Designing a minibinder against a Rubinisphaera dehydratase

The binder covers a largely nonpolar surface of the 3-hydroxyacyl-(acyl-carrier-protein) dehydratase from Rubinisphaera. Helices, a strand and several loops meet there, offering aliphatic side chains, aromatic rings and stretches of accessible backbone. Every structure and binding outcome described here is a prediction from modeled complexes, with nothing measured.

Target sequence: MDIEQIKKYIPHREPFLWIDEVLDLDAESIHATKYINPDFEVFQGHYPDFPLLPGVLQCEMALQASAILIARQHELEGEKVPVATRMNNVKFKHMVRPGDTANIYVEITERLGDAFYMTGKIVVDGRVTTRLDFAATATDSPN

Starting binder, 93 residues: GVAFYLFILKNIEFEDDPEAAAFDFYFLLKFEAYELDPEERVELIKIALKLFGFPVEEGAGEEEVKEKIRDILEKNPDLPPALRAVFEEFLKQ

A model of the two together, with the target as the first chain:
Amino acid sequence: MDIEQIKKYIPHREPFLWIDEVLDLDAESIHATKYINPDFEVFQGHYPDFPLLPGVLQCEMALQASAILIARQHELEGEKVPVATRMNNVKFKHMVRPGDTANIYVEITERLGDAFYMTGKIVVDGRVTTRLDFAATATDSPN
Amino acid sequence: GVAFYLFILKNIEFEDDPEAAAFDFYFLLKFEAYELDPEERVELIKIALKLFGFPVEEGAGEEEVKEKIRDILEKNPDLPPALRAVFEEFLKQ
């Protein structure tokens, strides 16, 4: 699934689109990627010798990947969209640097009606950099 | 939205290094500034101060927090660059 197909499932656009490609997509799991371009604005204004990708943006990658997974692989009633409702056990384990490629993994662990319970992790060079548990609930799209 | 990122930061376990955590606070202060109201800015920096080892009174207002930060910057010339960047960015606003 390339960027043009991704844009059909999520409303996010540059500079706030944190998925480049979906490499694998099953009923309950997604593997996506994002190249951490050194030219991203988030790296401007840091001290010059140690720019890092914020952990909250790593969490955002997982949320955007989960939105693709739910929209593509799970039927939602009407024009409902998944909205994050909980986040737990968020751990930032290793730094993500300019030039890294983030591998984004999300798995649905349980579904109860319109509520989806998921685990997510970001992997760079075979190491988990961030992991989280989270839930999203399908809700009517705001105006 | 900023409210979502504030929710993350309130509920997160920072495994090892307050210096690494500073990038999340810096990101919100620098790149989401237009989304932060004054009370959210004070809430954000109080979370950062506590995490960095400089807690303030829960009821402290914005000016009281700014004075604390100026004192920290003056008394800690060897403050890690990431922590300094967070404090300096807060004071610009």

The binder's first helix lays F4, Y5, F7, I8 and L9 across a patch that includes target V56, C59, L63 and M87. The following loop runs along target V90 to F92, and the second helix covers target V42, L52 and P54 to L57. Each mutant is made from and compared with the parent, meaning the best design so far. All mutations are in the binder.

We begin with F4N+D24Y. F4 rests against target L63, A84 and M87, while D24 hydrogen-bonds to the backbone of target G55 and V56. The result is a predicted loss, with no reliable placement of the binder. Asparagine probably covers the nonpolar patch poorly, and tyrosine may be too bulky to replace a short backbone partner, but the effects cannot be separated.

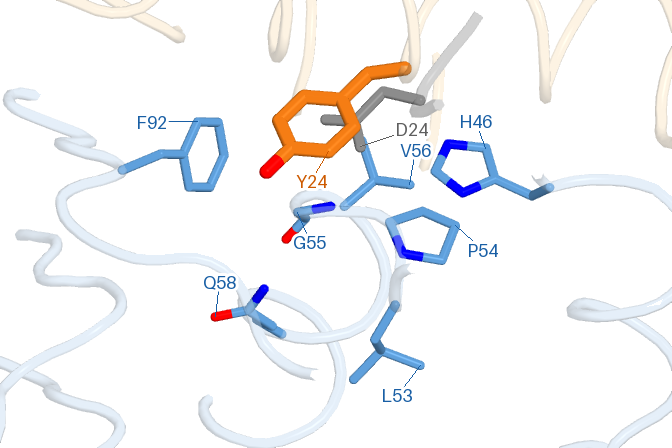
D24Y near target P54, G55 and V56, with the old side chain gray, the new one orange and target residues blue. Only one of the repeated predictions is pictured each time, with dashes for its possible hydrogen bonds; the text follows the consensus of the predictions, so the two can differ.

I8F+F14Y enlarges I8, which touches target V56, C59 and M87, and adds a hydroxyl to F14, which lies against target F92. This gives a predicted loss, and the starting design remains the parent. The complex is too uncertain to read, though a rigid ring at position 8 could crowd the helix away from the surface.

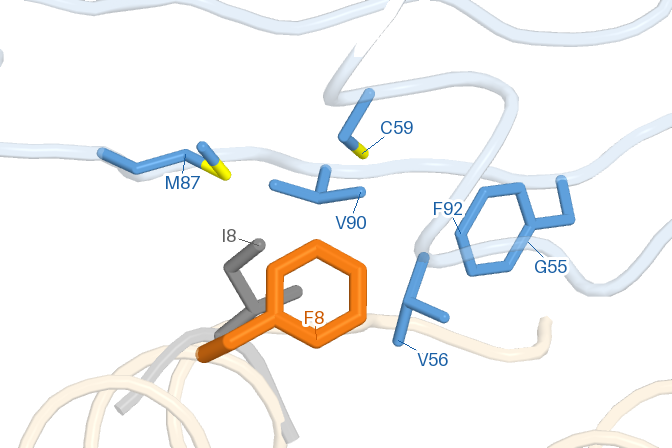
I8F with target V56, C59, M87 and F92.

E13N+F23N alters E13, whose backbone bonds to that of target V90, and F23, which meets target F50, P51 and L52. Predicted binding is about unchanged, so the parent stays. N13 only grazes V90, and N23 keeps just L52. The broad aromatic contact at position 23 therefore seems dispensable.

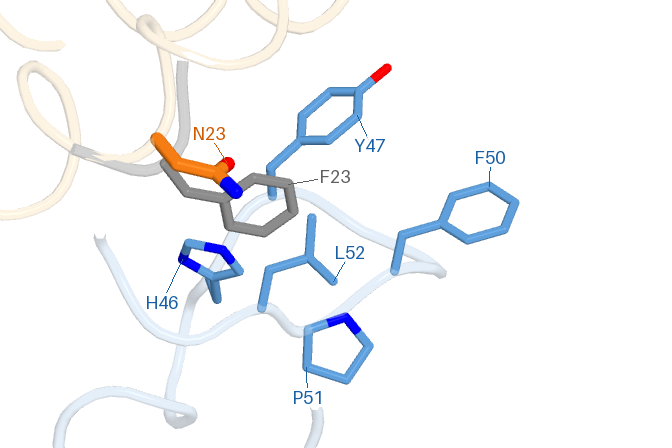
F23N beside target F50, P51 and L52.

E32M replaces a second-helix glutamate that has no steady contact with the target. It brings a predicted gain and becomes the parent. Methionine makes no lasting contact either, and binder F23 loses touch with target F50, so the contacts do not explain the improvement.

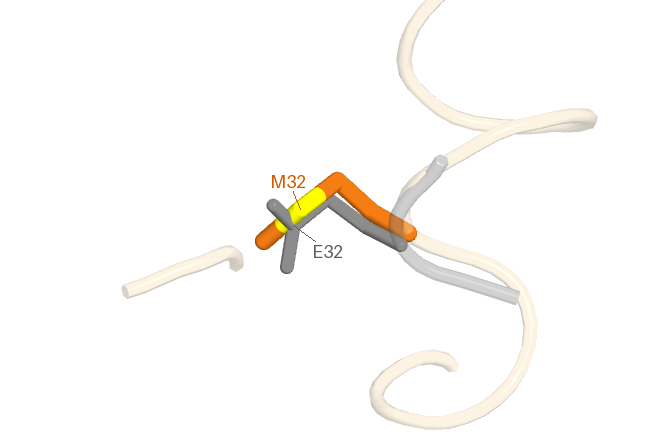
E32M, with no target residue near enough to draw.

In F7E+F31H, two phenylalanines turn polar: F7 lies on target R86 and M87, and F31 on target E41 and V42. Little change is predicted, and neither mutation is kept. E7 has no stable partner, while H31 still reaches E41. Both original rings appear to contribute little despite touching the target.

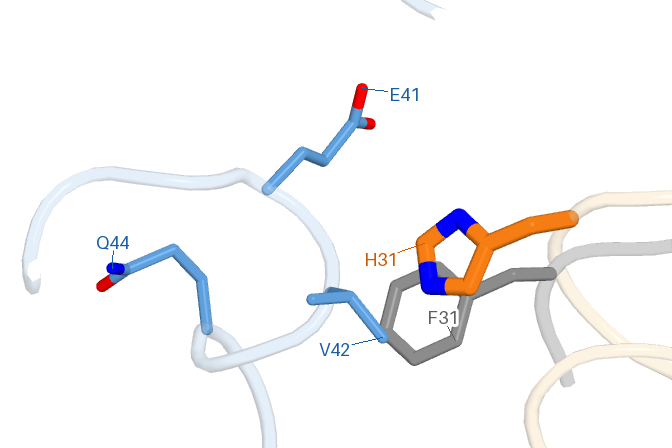
F31H near target E41, V42 and Q44.

F4V+L9D changes F4, on target L63, A84 and M87, together with L9, on target V56. A large predicted loss follows, and the model finds no convincing arrangement. Valine has less reach than phenylalanine, and a carboxylate is costly to bury against a nonpolar neighbor. Either could unseat the first helix.

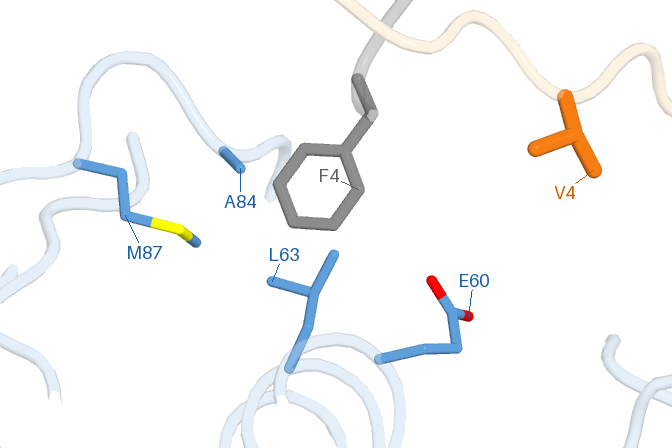
F4V laid onto the parent's pose, with target L63, A84 and M87.

L9V+F14V+A85Y involves three regions: L9 touches target V56, F14 touches target F92, and A85, in the fifth helix, touches target Y47. The mutant shows a predicted loss. Its contacts cannot be trusted, leaving open whether the shorter valines give up useful packing or the tyrosine crowds Y47.

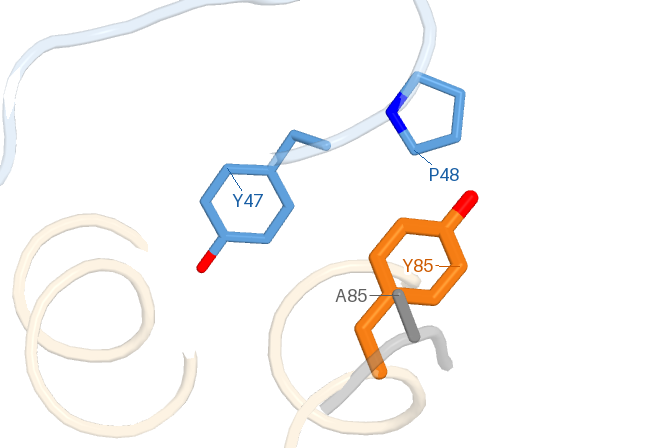
A85Y beside target Y47 and P48.

N11L changes the end of the first helix, where asparagine only brushes target M87 and V90. This single mutation causes a large predicted loss and leaves no dependable pose. A lightly engaged position can evidently matter a great deal. Leucine's branched shape or lack of polar atoms may be responsible, though the parent's contacts do not reveal why.

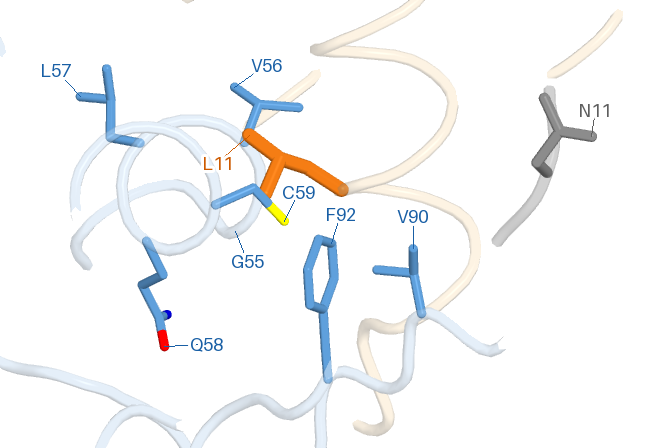
N11L laid onto the parent's pose, with target V56, C59, V90 and F92.

F4A+N11S+F27L shrinks F4 on the target's L63 patch, N11 near target M87, and F27, which spans target V42, P54, V56 and L57. The predicted loss is large, and the binder's position becomes uncertain. Removing a ring from each of the first two helices plausibly strips away much nonpolar contact, but serine at the sensitive position 11 may also contribute.

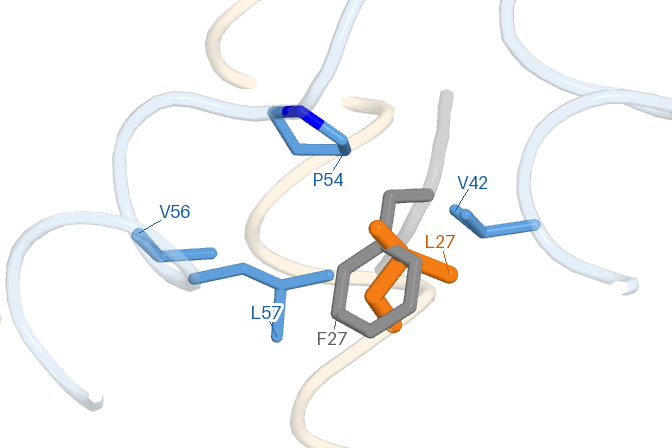
F27L among target V42, P54, V56 and L57.

F31H now appears alone, replacing the ring next to target E41 and V42. The prediction is essentially level, and the E32M design stays the parent. Histidine retains both neighbors, suggesting that this partly charged spot accepts a polar ring. Since F7E+F31H fares similarly on the same parent, F7E also looks roughly neutral.

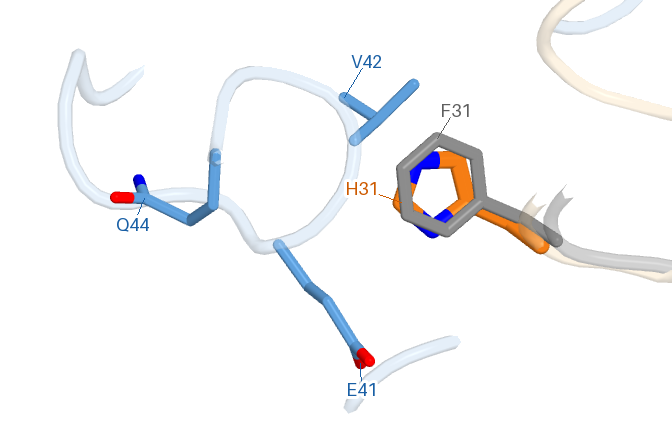
F31H with target E41, V42 and Q44.

G1S+N11H+D24N alters G1, which has no steady target partner, N11, which skims target M87 and V90, and D24, which bonds to the backbone of target G55 and V56. Together they yield a predicted gain and are carried forward. S1 remains free, H11 settles against M87, and N24 preserves the backbone bonds. Binder Y5 picks up target L57 and binder E13 bonds to the backbone of target N89, while some loop packing against target V90 to F92 lapses. Asparagine may supply the same bonds without burying a charge, and histidine may add packing while staying polar, but neither is tested alone.

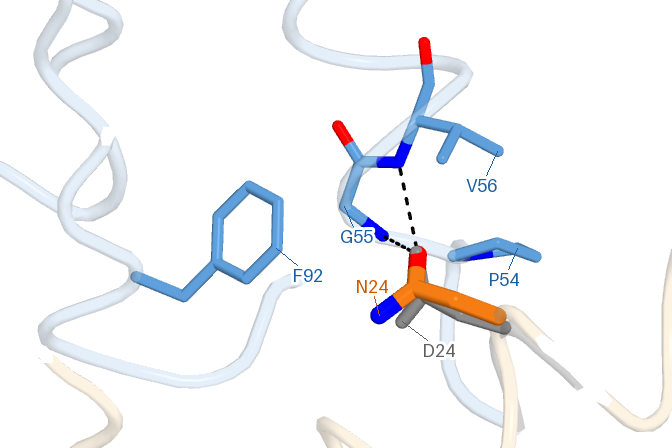
D24N beside target P54, G55, V56 and F92.

E15M+K30Y replaces E15, in faint contact with target F92, and K30, which has no consistent target contact. The outcome is a large predicted loss, without a credible pose. Such sparse original contacts offer no explanation, although exchanging two charged residues for more hydrophobic ones might disturb the binder itself.

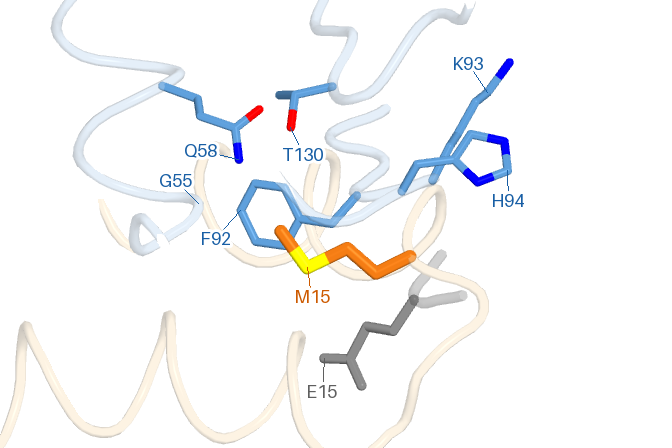
E15M laid onto the parent's pose, with target F92, K93 and H94.

I12A+A82M shortens I12, which touches target F92, and lengthens A82, which only just reaches target Y47. This produces a large predicted gain and a new parent. A12 meets both V90 and F92 of the target, and M82 reaches target F50. Binder Y5 now hydrogen-bonds to target E60, and binder I8 and E13 add target F92 and K91, respectively. Contacts with target L57 and R86 and the bond to N89 are given up. The small alanine may let the loop sit closer while methionine extends the fifth helix's reach, though their shares are unknown.

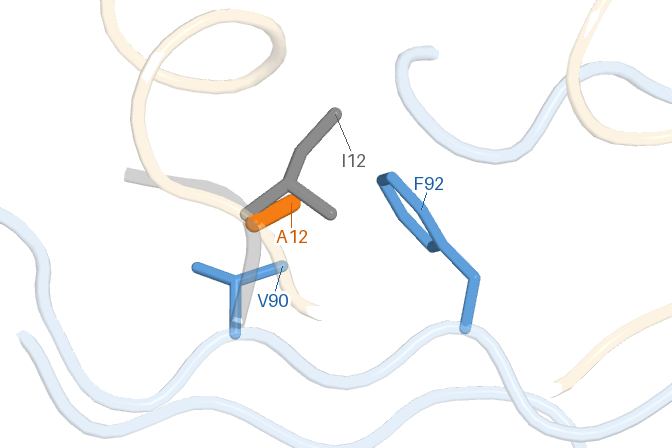
I12A next to target V90 and F92.

Y5M+I8V+E15D changes Y5, bonded to target E60, I8, lodged against target C59, M87 and F92, and E15, paired with the backbone of F92. A large loss is predicted. M5 touches E60 without the hydrogen bond, V8 trades F92 for target V56, and D15 merely grazes F92 and target K93. Binder D16 also loses its backbone bond to F92. New contacts from binder S1 and F4 to E60 suggest that the first helix shifts as the loop loosens.

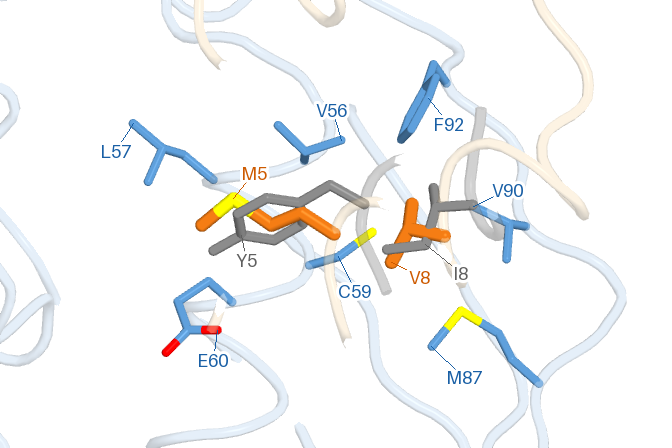
I8V and Y5M with target V56, C59, E60, M87 and F92.

A12F+E15K+A85K replaces A12, against target V90 and F92, E15, bonded to the F92 backbone, and A85, against target Y47. The mutant suffers a large predicted loss and cannot be placed with confidence. Phenylalanine at position 12 may wedge the loop away, consistent with the earlier alanine result, but either lysine could also be harmful.

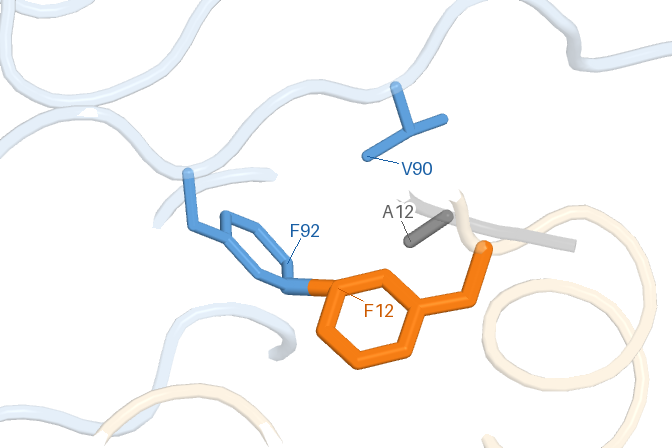
A12F next to target V90 and F92.

F14W+D16L+F23V acts on F14, beside target F92, on D16, which lies along target F92 to H94 and bonds to the F92 backbone, and on F23, now touching target V42, L52 and P54. A predicted gain makes this the parent. W14 stays on F92, L16 covers F92 to H94 without the backbone bond, and V23 keeps only L52. Binder E15 and F31 add contacts with target K93 and E41, respectively, while binder D17 leaves target M95. More nonpolar surface in the loop is a plausible cause, though no mutation is isolated.

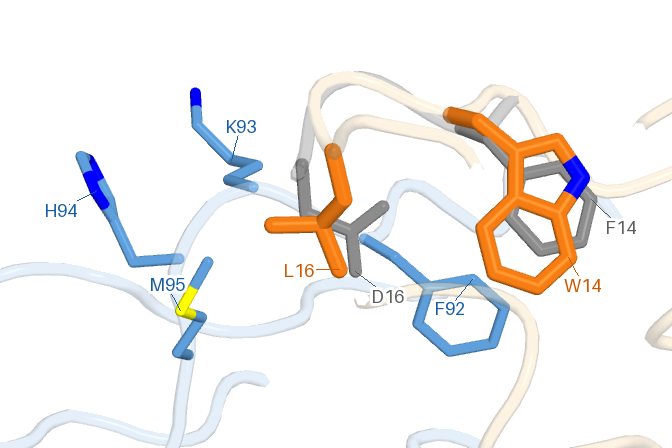
D16L and F14W along target F92, K93, H94 and M95.

L16Y+E19Q+F27L alters L16 on target F92 to H94, E19 on target F50, and F27 on target V42, P54, V56 and L57. Here the prediction is a large loss. Y16 adds target M95 and Q19 keeps F50, but L27 loses V42 and V56, and binder F31 also leaves V42. Both mutants containing F27L fare badly, which casts suspicion on the missing ring without proving it responsible.

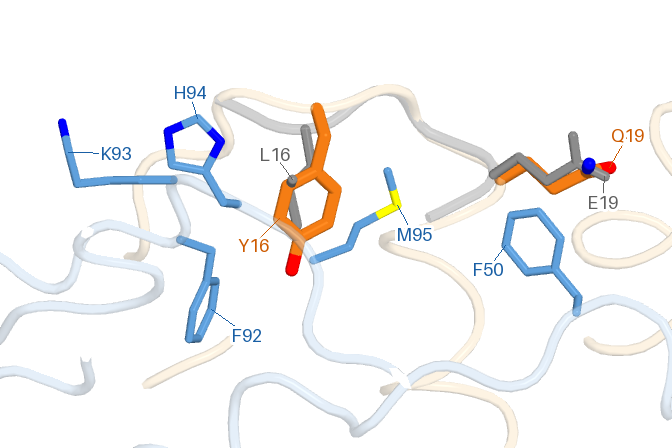
L16Y and E19Q with target F50 and F92 to M95.

E15D shortens a loop residue that leans on target K93 and pairs with the backbone of target F92. There is no appreciable predicted change, and the parent is retained. D15 keeps both interactions and adds a salt bridge to target K91, whose attraction may be offset by the cost of shedding water. This tolerance hints that the earlier loss with Y5M+I8V+E15D owes more to the helix mutations, although the parents differ.

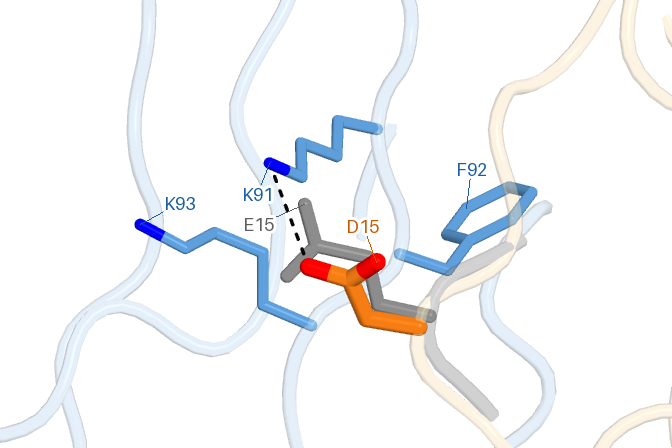
E15D beside target K91, F92 and K93.

The best design is thus the F14W+D16L+F23V mutant, which also inherits E32M, G1S+N11H+D24N and I12A+A82M. It shows a large predicted gain over the start, and its interface is modeled with confidence.

Its sequence: SVAFYLFILKHAEWELDPEAAAVNFYFLLKFMAYELDPEERVELIKIALKLFGFPVEEGAGEEEVKEKIRDILEKNPDLPPMLRAVFEEFLKQ

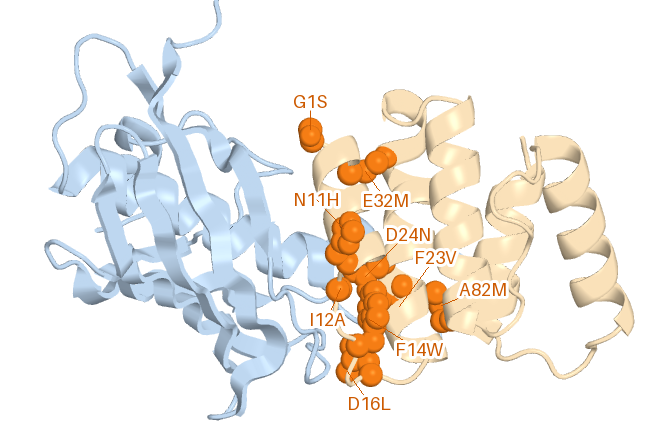
The whole final complex, with the target pale blue, the binder pale orange and side chains that differ from the start as orange spheres.

The predictions favor a nonpolar first helix, with binder F4, I8 and L9 covering target V56, C59, L63 and M87, and Y5 bonding to target E60. In the loop they favor a small residue at position 12, backbone pairing from positions 13 and 15 to target V90 and F92, and hydrophobic W14 and L16 along target F92 to H94. The second helix does best with a compact polar residue at position 24, bonding to the backbone of target G55 and V56, and an aromatic ring at 27. Binder M82 and A85 extend the interface over target Y47 and F50, while M32 helps for reasons the contacts do not show. Binder positions 7, 23 and 31 are comparatively forgiving.

The predictions argue most directly against leucine at position 11, where polar asparagine and histidine are both accommodated. Combined mutants also caution against shrinking F4 or F27, replacing Y5 or I8, charging position 9, replacing the acid at 15 with methionine or lysine, and putting bulky side chains at 12, 24 or 85.